Mutating a minibinder against proteasome subunit alpha

The target was proteasome subunit alpha from Jonesia denitrificans, part of a barrel-shaped protein-degrading complex.

Target sequence: MSMPFYISPEQLMADRADYARKGIARGRAVIVATCTEGIVFATENHSQALHKISEIYDRIGFAAVGKYNEFEALRVAGIRYADLRGYSYDRSDVTARALAHAYAQTLGTAFTTESKPMEVEVVVAELGHDASRDEIYHLSYDGSVAQEHGCVVIGGDQDTIDAVFRSSWEPTMSLADTLTAITQALSQPPQKDAEHTMVTPAPTYEAALLDRSRPRRTFRRLTVTDFVPSTQGTRS

Starting 70-residue minibinder: DEINITVLKMNLPNEDGKEERYLFPVVRINKKNGKKATARGVMLAKDADKQLEKVIEYMIKTAKEELKKQ

Folding the sequences together gives this model.
């Protein structure tokens, strides 16, 4: 029987953080961004059934990266939270801020007390009356919460993707222009794979919008027609 | 003066919800004086052999017309 060895509390937390971060990095990135038409969510996802982007409530959307079973549990819990609060109070009392804090508590408890942390990162976003009132909350695996201004990238090679996306994105852009910027940022090859001349399959995108033109049930999934400016063909 | 042409390939649902493969050509013209114009298009990937060259030529023309209006 080998002797146990001491692992400091600091080293234990660092090991748990590294485990969670590596699991999240293996997932495909998600971008969430303000545009004129609302808040857009997009990610590469080859599954038609296992969504990374979902509606929570009338003006609240959810996006996640990491282990599906873990973030699916969070999505279901968030829907129940929002429905019970909307039933017990007023629909306007259901906010992304309150939901973000509830998720942060769950993630933080798992990070410190469970046998392993949840291997997920989550975004909850609430559509404002105009772009300046959009709210985007980023929840990390350790339960930390950040309010992001205008956009956020989670998962994948997120620092690289974030830099590319911000180089071409502004919150005043149209949905079609924003989707072009998103897909260009998400299509960045890994640095090491740039040495290979391999043909890669075309990515499949999952995309949705919290649509500012809708008074209620603002969430809608996007199709190819949303990726092209509506007036471009009429100017021929 | 510089003309940049990028063609993105992606699978997206059509209006009926069926996944299809599309090409999204993007033409960007950057003038030395700092003026810029961009044109974007879409086509089914299966139609590229018949359509892509003509679409790119049209998009370049469209972007140049936009620059004249500036």
């Amino acid at each position: 029987m080998s002797m146990p060895f001491y692992i400091s509390p600091e080293q234990l937390m660092a090991d748990r953080a590294d485990y969670a971060r590596k699991g999240i990095a293996r997932g495909r990135a998600v971008i969430v961004a303000t545009c004129t038409e609302g808040i857009v969510f997009a990610t590469e996802n080859h599954s038609q059934a296992l969504h990374k982007i979902s509606e929570i409530y009338d003006r609240i959307g959810f996006a996640a990266v990491g282990k599906y079973n873990e973030f699916e549990a969070l999505r279901v819990a968030g829907i129940r939270y929002a429905d019970l609060r909307g039933y017990s109070y007023d629909r306007s009392d259901v906010t992304a801020r309150a939901l973000a804090h509830a998720y942060a508590q769950t993630l933080g408890t798992a990070f410190t007390t469970e046998s392993k942390p949840m291997e997920v990162e989550v975004v909850v976003a609430e559509l404002g009356h105009d772009a300046s009132r959009d709210e985007i909350y980023h929840l990390s695996y350790d339960g930390s919460v950040a309010q992001e201004h205008g956009c956020v990238v989670i998962g994948g090679d997120q620092d690289t993707i974030d830099a590319v996306f911000r180089s071409s994105w502004e919150p005043t852009m149209s949905l079609a222009d924003t989707l072009t910027a998103i897909t260009q940022a998400l299509s960045q090859p890994p640095q090491k794979d740039a040495e290979h001349t391999m043909v890669t399959p075309a990515p499949t995108y999952e995309a949705a919008l919290l649509d500012r033109s809708r008074p209620r049930r603002t969430f809608r999934r996007l199709t190819v027609t949303d990726f092209v400016p509506s007036t471009q063909g009429t100017r021929s | 003066d510089e003309i940049n042409i990028t063609v993105l390939k992606m699978n997206l649902p059509n209006e009926d919800g069926k996944e299809e493969r599309y090409l999204f050509p993007v033409v960007r013209i950057n003038k030395k004086n700092g003026k810029k114009a961009t044109a974007r298009g879409v086509m089914l990937a299966k139609d590229a052999d018949k359509q892509l060259e003509k679409v790119i030529e049209y998009m370049i023309k469209t972007a140049k017309e936009e620059l004249k209006k500036q």

The site comprised a target helix bearing Asp177, Thr180, Thr183 and Gln184, a strand at Thr204 and Tyr205, and a hydrophobic patch around Val224, Phe227 and Val228. The binder's first strand paired with the target strand, while its second and third reached the patch and helix. All structures and outcomes came from prediction rather than measurement, so the effects on binding are plausible estimates at best. Each round mutated the best design so far, called the reference.

Round 1. The N11V/R40V/Y58L variant should bind far less tightly than the reference. Binder Asn11 had hydrogen-bonded to the target strand, Arg40 had formed a salt bridge with target Asp177, and Tyr58 had reached from the binder helix to target Ser236. The replacements lacked those polar groups, and no reliable pose emerged to separate their effects.

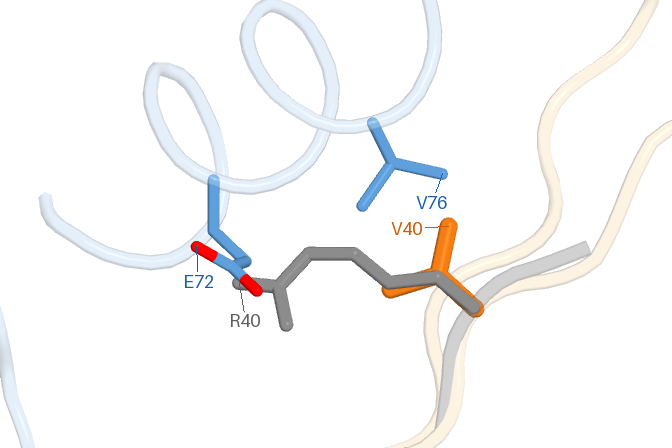
R40V near target Glu72 and Val76, with the old binder overlaid on the new pose, the old side chain gray, the new orange and target residues blue. Dashes in these pictures mark polar contacts in a single prediction; the text follows the consensus of the predictions, so the two can differ.

Round 2. One would expect M10I/E19S/F24W to bind more weakly than the reference. Binder Ile10 kept methionine's contact with target Tyr205 but lost Thr183 and Phe227, and Ser19 gave up a hydrogen bond to target Gln48. Binder Trp24 traded target Val224 and Val228 for Thr180 and Thr183, perhaps leaving the hydrophobic patch less well covered.

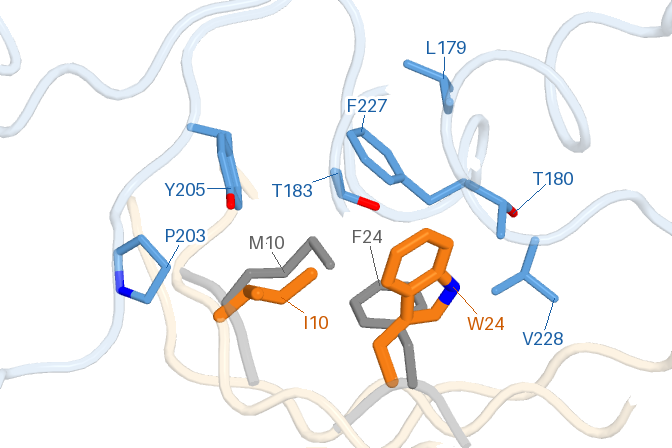
F24W and M10I among target Thr180, Thr183, Tyr205 and Phe227.

Round 3. My read on E19T: probably a gain in predicted affinity. On the binder's second strand, threonine hydrogen-bonded to target Gln48 as glutamate had. A shorter, uncharged side chain may have made that bond at less cost, although the contacts alone did not explain the gain. E19T was carried forward.

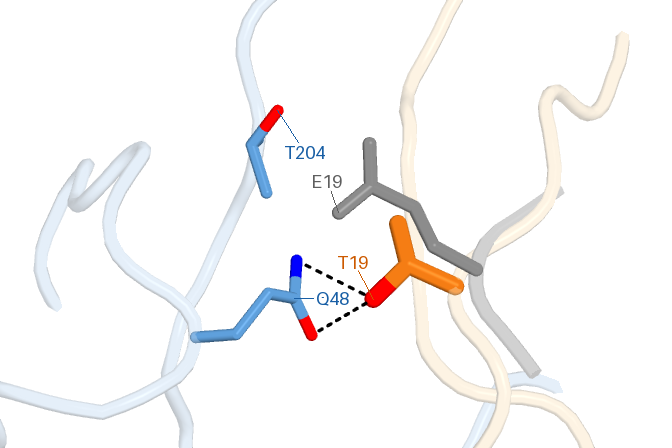
E19T beside target Gln48 and Thr204.

Round 4. The F24Y/G41M/V42A variant should, by prediction, bind more tightly, and it became the reference. Binder Tyr24 kept its ring against target Phe227 and added hydrogen bonds to Thr180 and the Phe227 backbone. Its hydroxyl plausibly suited this polar rim of the patch, though no mutation was isolated. On the binder's third strand, Met41 and the smaller Ala42 only grazed target Val228.

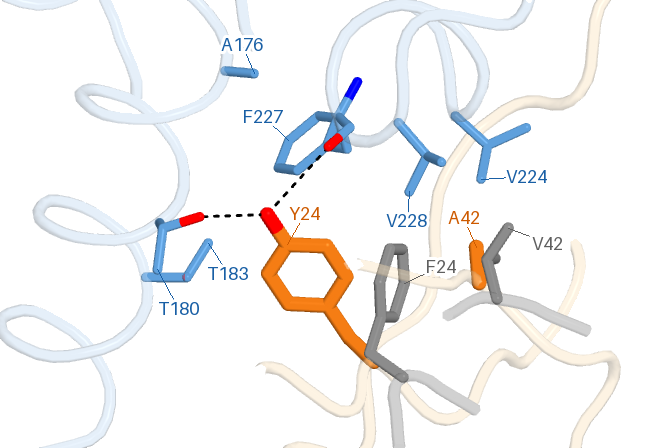
F24Y and V42A with target Thr180, Val224, Phe227 and Val228.

Round 5. One would expect L12F/R21Q/V26T/I60K to bind far more weakly. Binder Phe12 retained leucine's partners and added target Ala207, Leu222 and Thr223, but binder positions 6, 8 and 26 loosened their hold on the target helix. The bulkier ring may have strained the fit, or Lys60, away from the interface, may have unsettled the binder's fold.

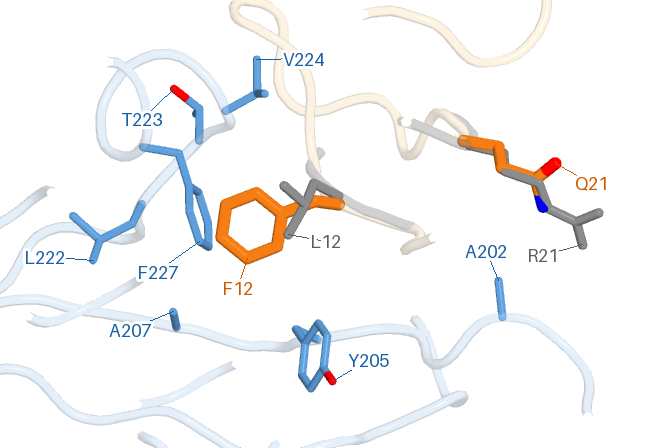
L12F and R21Q with target Ala202, Tyr205, Leu222 and Phe227.

Round 6. My read on T6N/L8H/K9F/Y22I: probably a large loss in predicted affinity. Binder Thr6 and Leu8 had engaged target Gln184, while Lys9 had rested on target Ala202 and Tyr22 on target Val224. With all four replaced, the binder could not be placed reliably, leaving the cause unresolved.

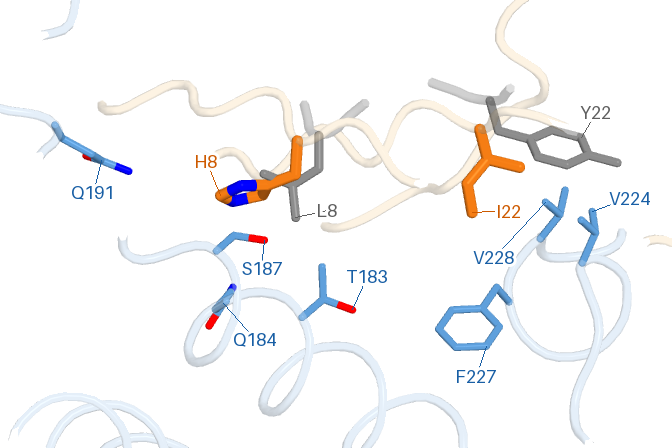
L8H and Y22I with target Thr183, Gln184 and Val224.

Round 7. The R28Q variant should bind about as well as the reference, which was retained. Binder Arg28 had only brushed target Thr180, and glutamine similarly brushed Gln184, suggesting that this second-strand charge contributed little.

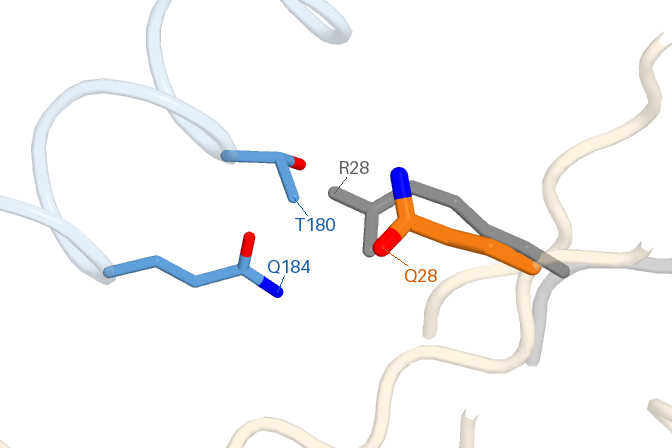
R28Q near target Thr180 and Gln184.

Round 8. One would expect E66K to bind about as tightly as the reference. Neither side chain at this binder helix position held a lasting target contact. Nearby Glu65 and Lys69 of the binder gained hydrogen bonds to target Ser236, but that chain end may have been too mobile to help. The mutation was dropped.

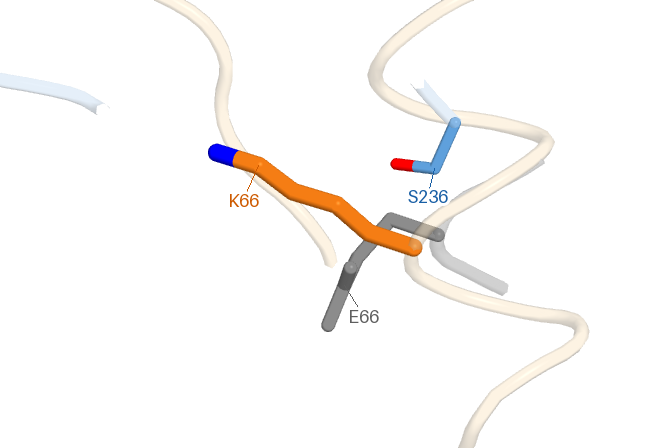
E66K with target Ser236.

Round 9. My read on P13T/Y22L/Y24V/E66L: probably a large drop in computed affinity. The pose changed, and the backbone at binder position 13 bonded to target Tyr205 instead of Val224. Binder Leu22 still reached the patch, but Val24 kept none of tyrosine's contacts. Losing either that ring or proline's rigidity could have favored the rearrangement.

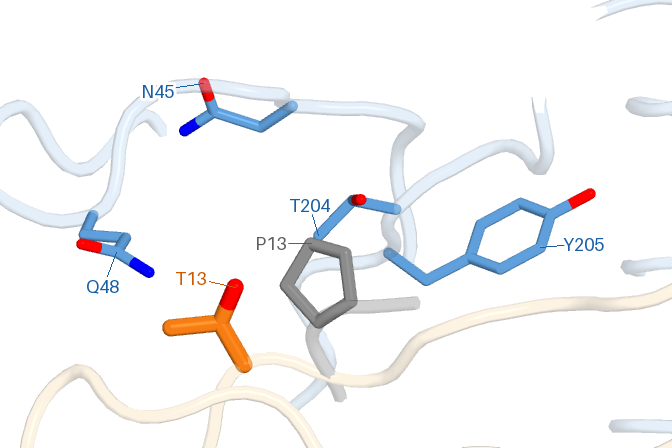
P13T near target Thr204 and Tyr205, with the old binder overlaid on the new pose.

Round 10. The N4F/E15K/V26T/N30E variant should roughly match the reference in affinity, and it was not kept. Binder Lys15 eased away from target Thr225, as did binder Thr26 from target Thr180, so both contacts seemed dispensable. Binder positions 4 and 30 stayed clear of the interface.

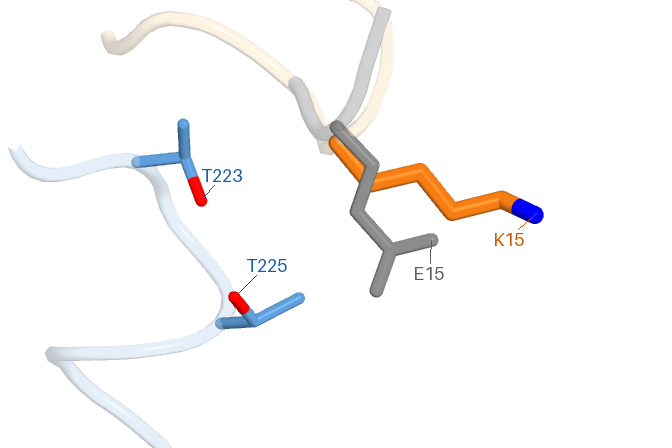
E15K beside target Thr223 and Thr225.

Round 11. One would expect L8T/K9M/E15L/E66Y to bind more weakly. Binder Met9 and Leu15 preserved the existing contacts, and Tyr66 made none. Binder Thr8, however, lost leucine's packing against target Thr183 and Gln184, while hydrogen bonds from binder Thr6 and Arg40 to that helix also disappeared. Threonine may have been too short to reach.

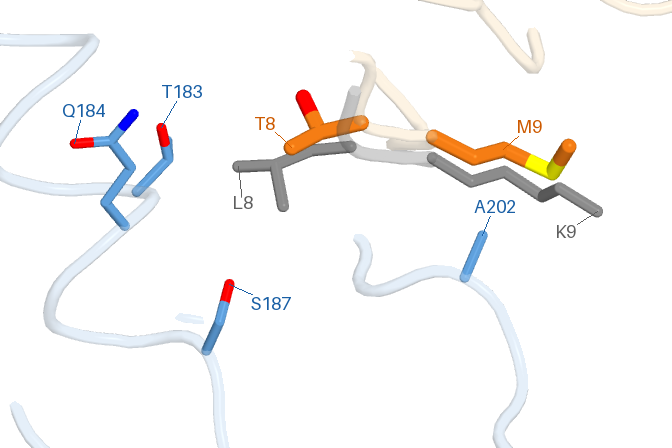
K9M and L8T with target Thr183, Gln184 and Ala202.

Round 12. My read on P13M/E15S/Y24R: probably a large loss in modelled affinity. The binder adopted another pose, with its Met13 backbone bonded to target Tyr205, echoing round 9. Binder Ser15 left target Thr225, and Arg24 abandoned the patch for target Thr183 and Gln184. A flexible, charged chain seemed a poor substitute for the ring.

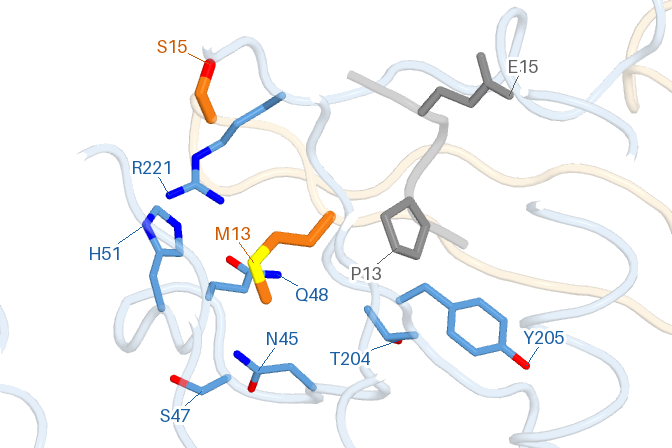
P13M and E15S near target Asn45, Tyr205 and Arg221, with the old binder overlaid on the new pose.

Round 13. The K9P/T19I/P25I/N33D variant should bind more tightly in the model, and all four mutations were carried forward. Binder Ile19 exchanged the hydrogen bond to target Gln48 for packing against both Gln48 and Thr204. Like threonine, isoleucine is beta-branched and suits a strand, but it offers more nonpolar surface. Binder Pro9 only skimmed the target and Ile25 and Asp33 stayed off it, though any could have helped indirectly.

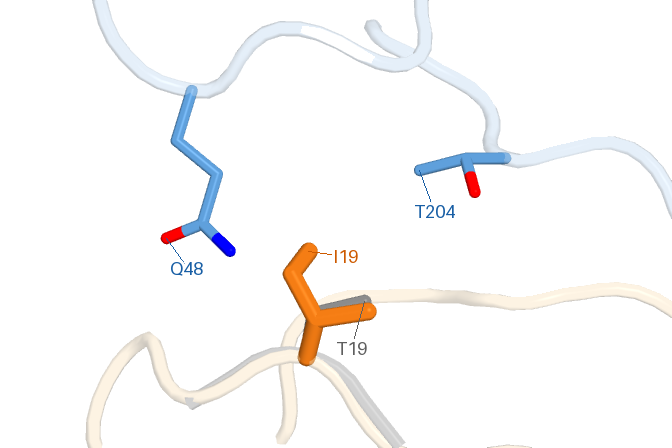
T19I beside target Gln48 and Thr204.

Round 14. One would expect T6K/L12A/M41E to bind about as tightly as the reference, which stood. Binder Ala12 lost leucine's packing against target Tyr205, Val224 and Phe227. Meanwhile, binder Lys6 settled on target Gln184, and position 41 switched from target Arg235 to Ser236. Either leucine mattered less than its contacts suggested, or the other changes compensated.

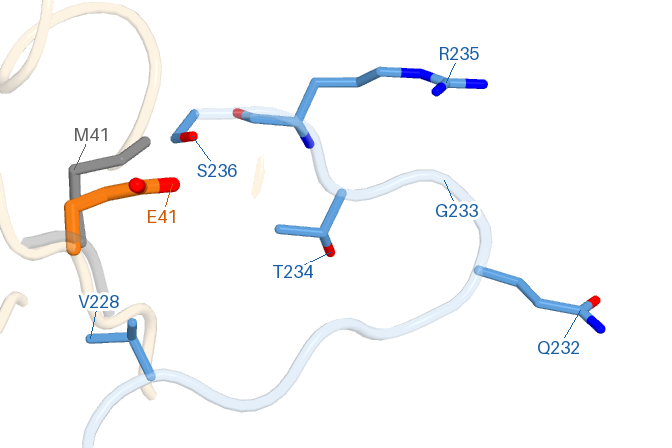
M41E near target Val228, Arg235 and Ser236.

Round 15. My read on T6D/L8Q/E15K/V26T: probably no real difference in predicted affinity. Binder Gln8 touched the target helix more lightly than leucine had, while positions 6 and 26 remained marginal. The binder loop around Lys15 moved from target Thr225 to Ser236, possibly offsetting the lost packing. The reference was unchanged.

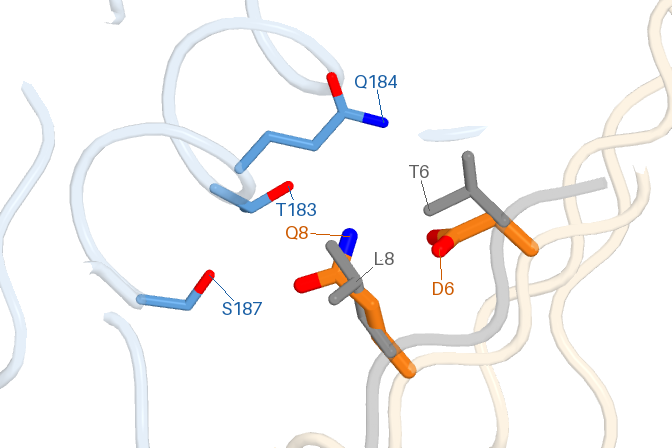
L8Q and T6D with target Thr183, Gln184 and Ser187.

Round 16. The I19K/Y24N/R40H/M41T variant should bind far less tightly, as modelled. Binder Asn24 lost tyrosine's contacts with target Thr180 and Phe227, and His40 lacked arginine's salt bridge to target Asp177. The pose shifted, with binder Thr41 leaving target Arg235. New hydrogen bonds from binder Lys19 to the target backbone at Asn45 and Ser47 apparently could not compensate.

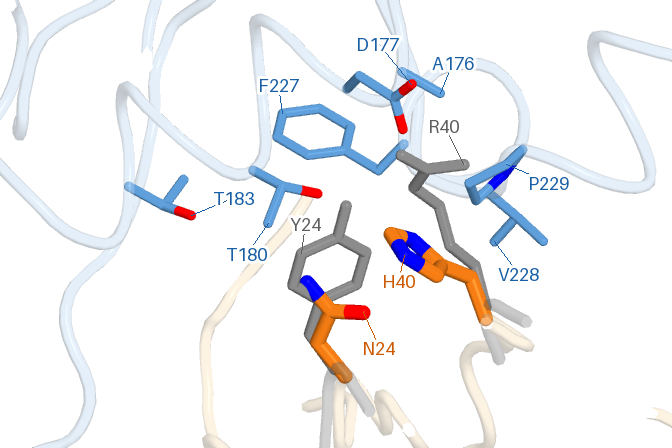
R40H and Y24N with target Asp177, Thr180 and Phe227.

Round 17. One would expect P9M/M10L/N11M to bind about as tightly as the reference, so it was not adopted. Binder Met9 lay against target Ala202, and Leu10 kept target Thr183 and Tyr205. Binder Met11 lost the hydrogen bond to target Thr204 but preserved backbone pairing with Pro203 and Tyr205, suggesting that the backbone mattered more here.

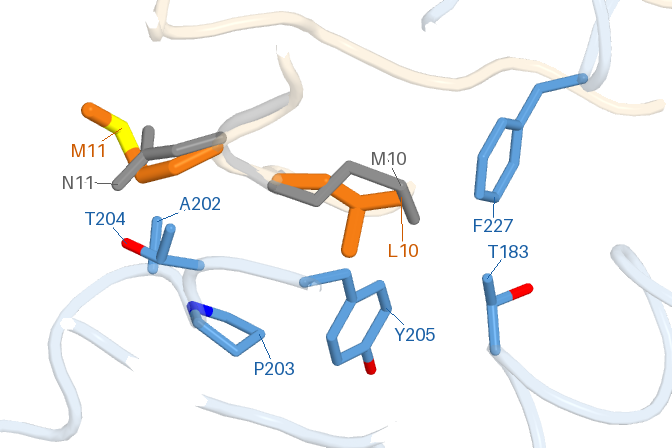
N11M and M10L with target Thr183, Pro203, Thr204 and Tyr205.

Round 18. My read on V7I/K18N/A42V/K46D: probably a loss in predicted affinity. Only binder position 42 contacted the target, where valine added Val224 to alanine's contact with Val228. Binder Pro13 lost its packing against target Thr223. The extra bulk may have crowded the patch, but indirect effects of the other mutations remained possible.

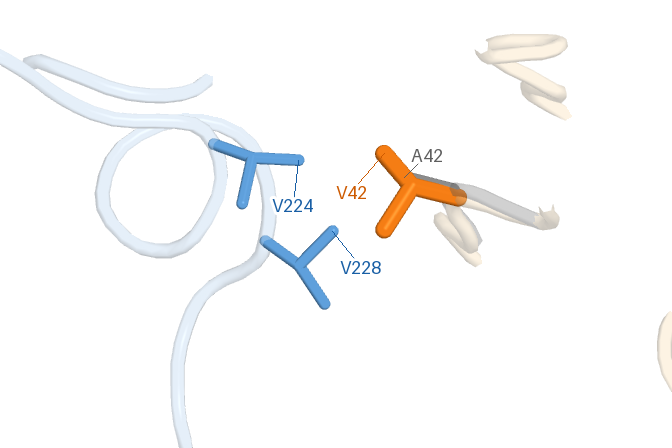
A42V beside target Val224 and Val228.

The best design came from round 13 and carried K9P/E19I/F24Y/P25I/N33D/G41M/V42A relative to the start. It was predicted to bind far better than the starting design, with a confidently modelled interface.

Final sequence: DEINITVLPMNLPNEDGKIERYLYIVVRINKKDGKKATARMAMLAKDADKQLEKVIEYMIKTAKEELKKQ

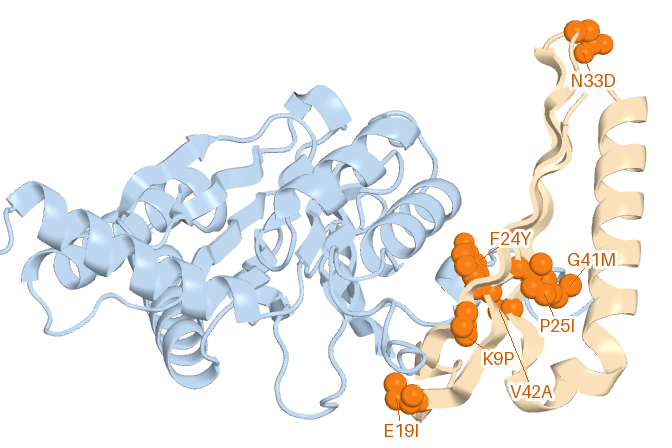
The final complex, with the target pale blue, the binder pale orange and side chains differing from the start as orange spheres.

The predictions favored a binder whose first strand made backbone hydrogen bonds from position 11 to target Pro203 and Tyr205, and from Pro13 to target Val224. The apparent side-chain anchors were Tyr24, with a ring and hydroxyl for target Phe227 and Thr180, and Arg40, with a long cationic reach to target Asp177. Around them, the favored binder residues were methionine or leucine at 10, threonine or isoleucine at 19, tyrosine at 22 and a small alanine at 42. Leucine suited position 8, where glutamine was also tolerated.

The predictions argued against replacing binder Pro13, Tyr22, Tyr24 or Arg40, enlarging positions 12 or 42, or putting beta-branched residues at 8, 10 or 11. Those cautions were inferred from grouped mutations, so none was established alone. Extra contacts with the target's C-terminal serine brought no predicted benefit.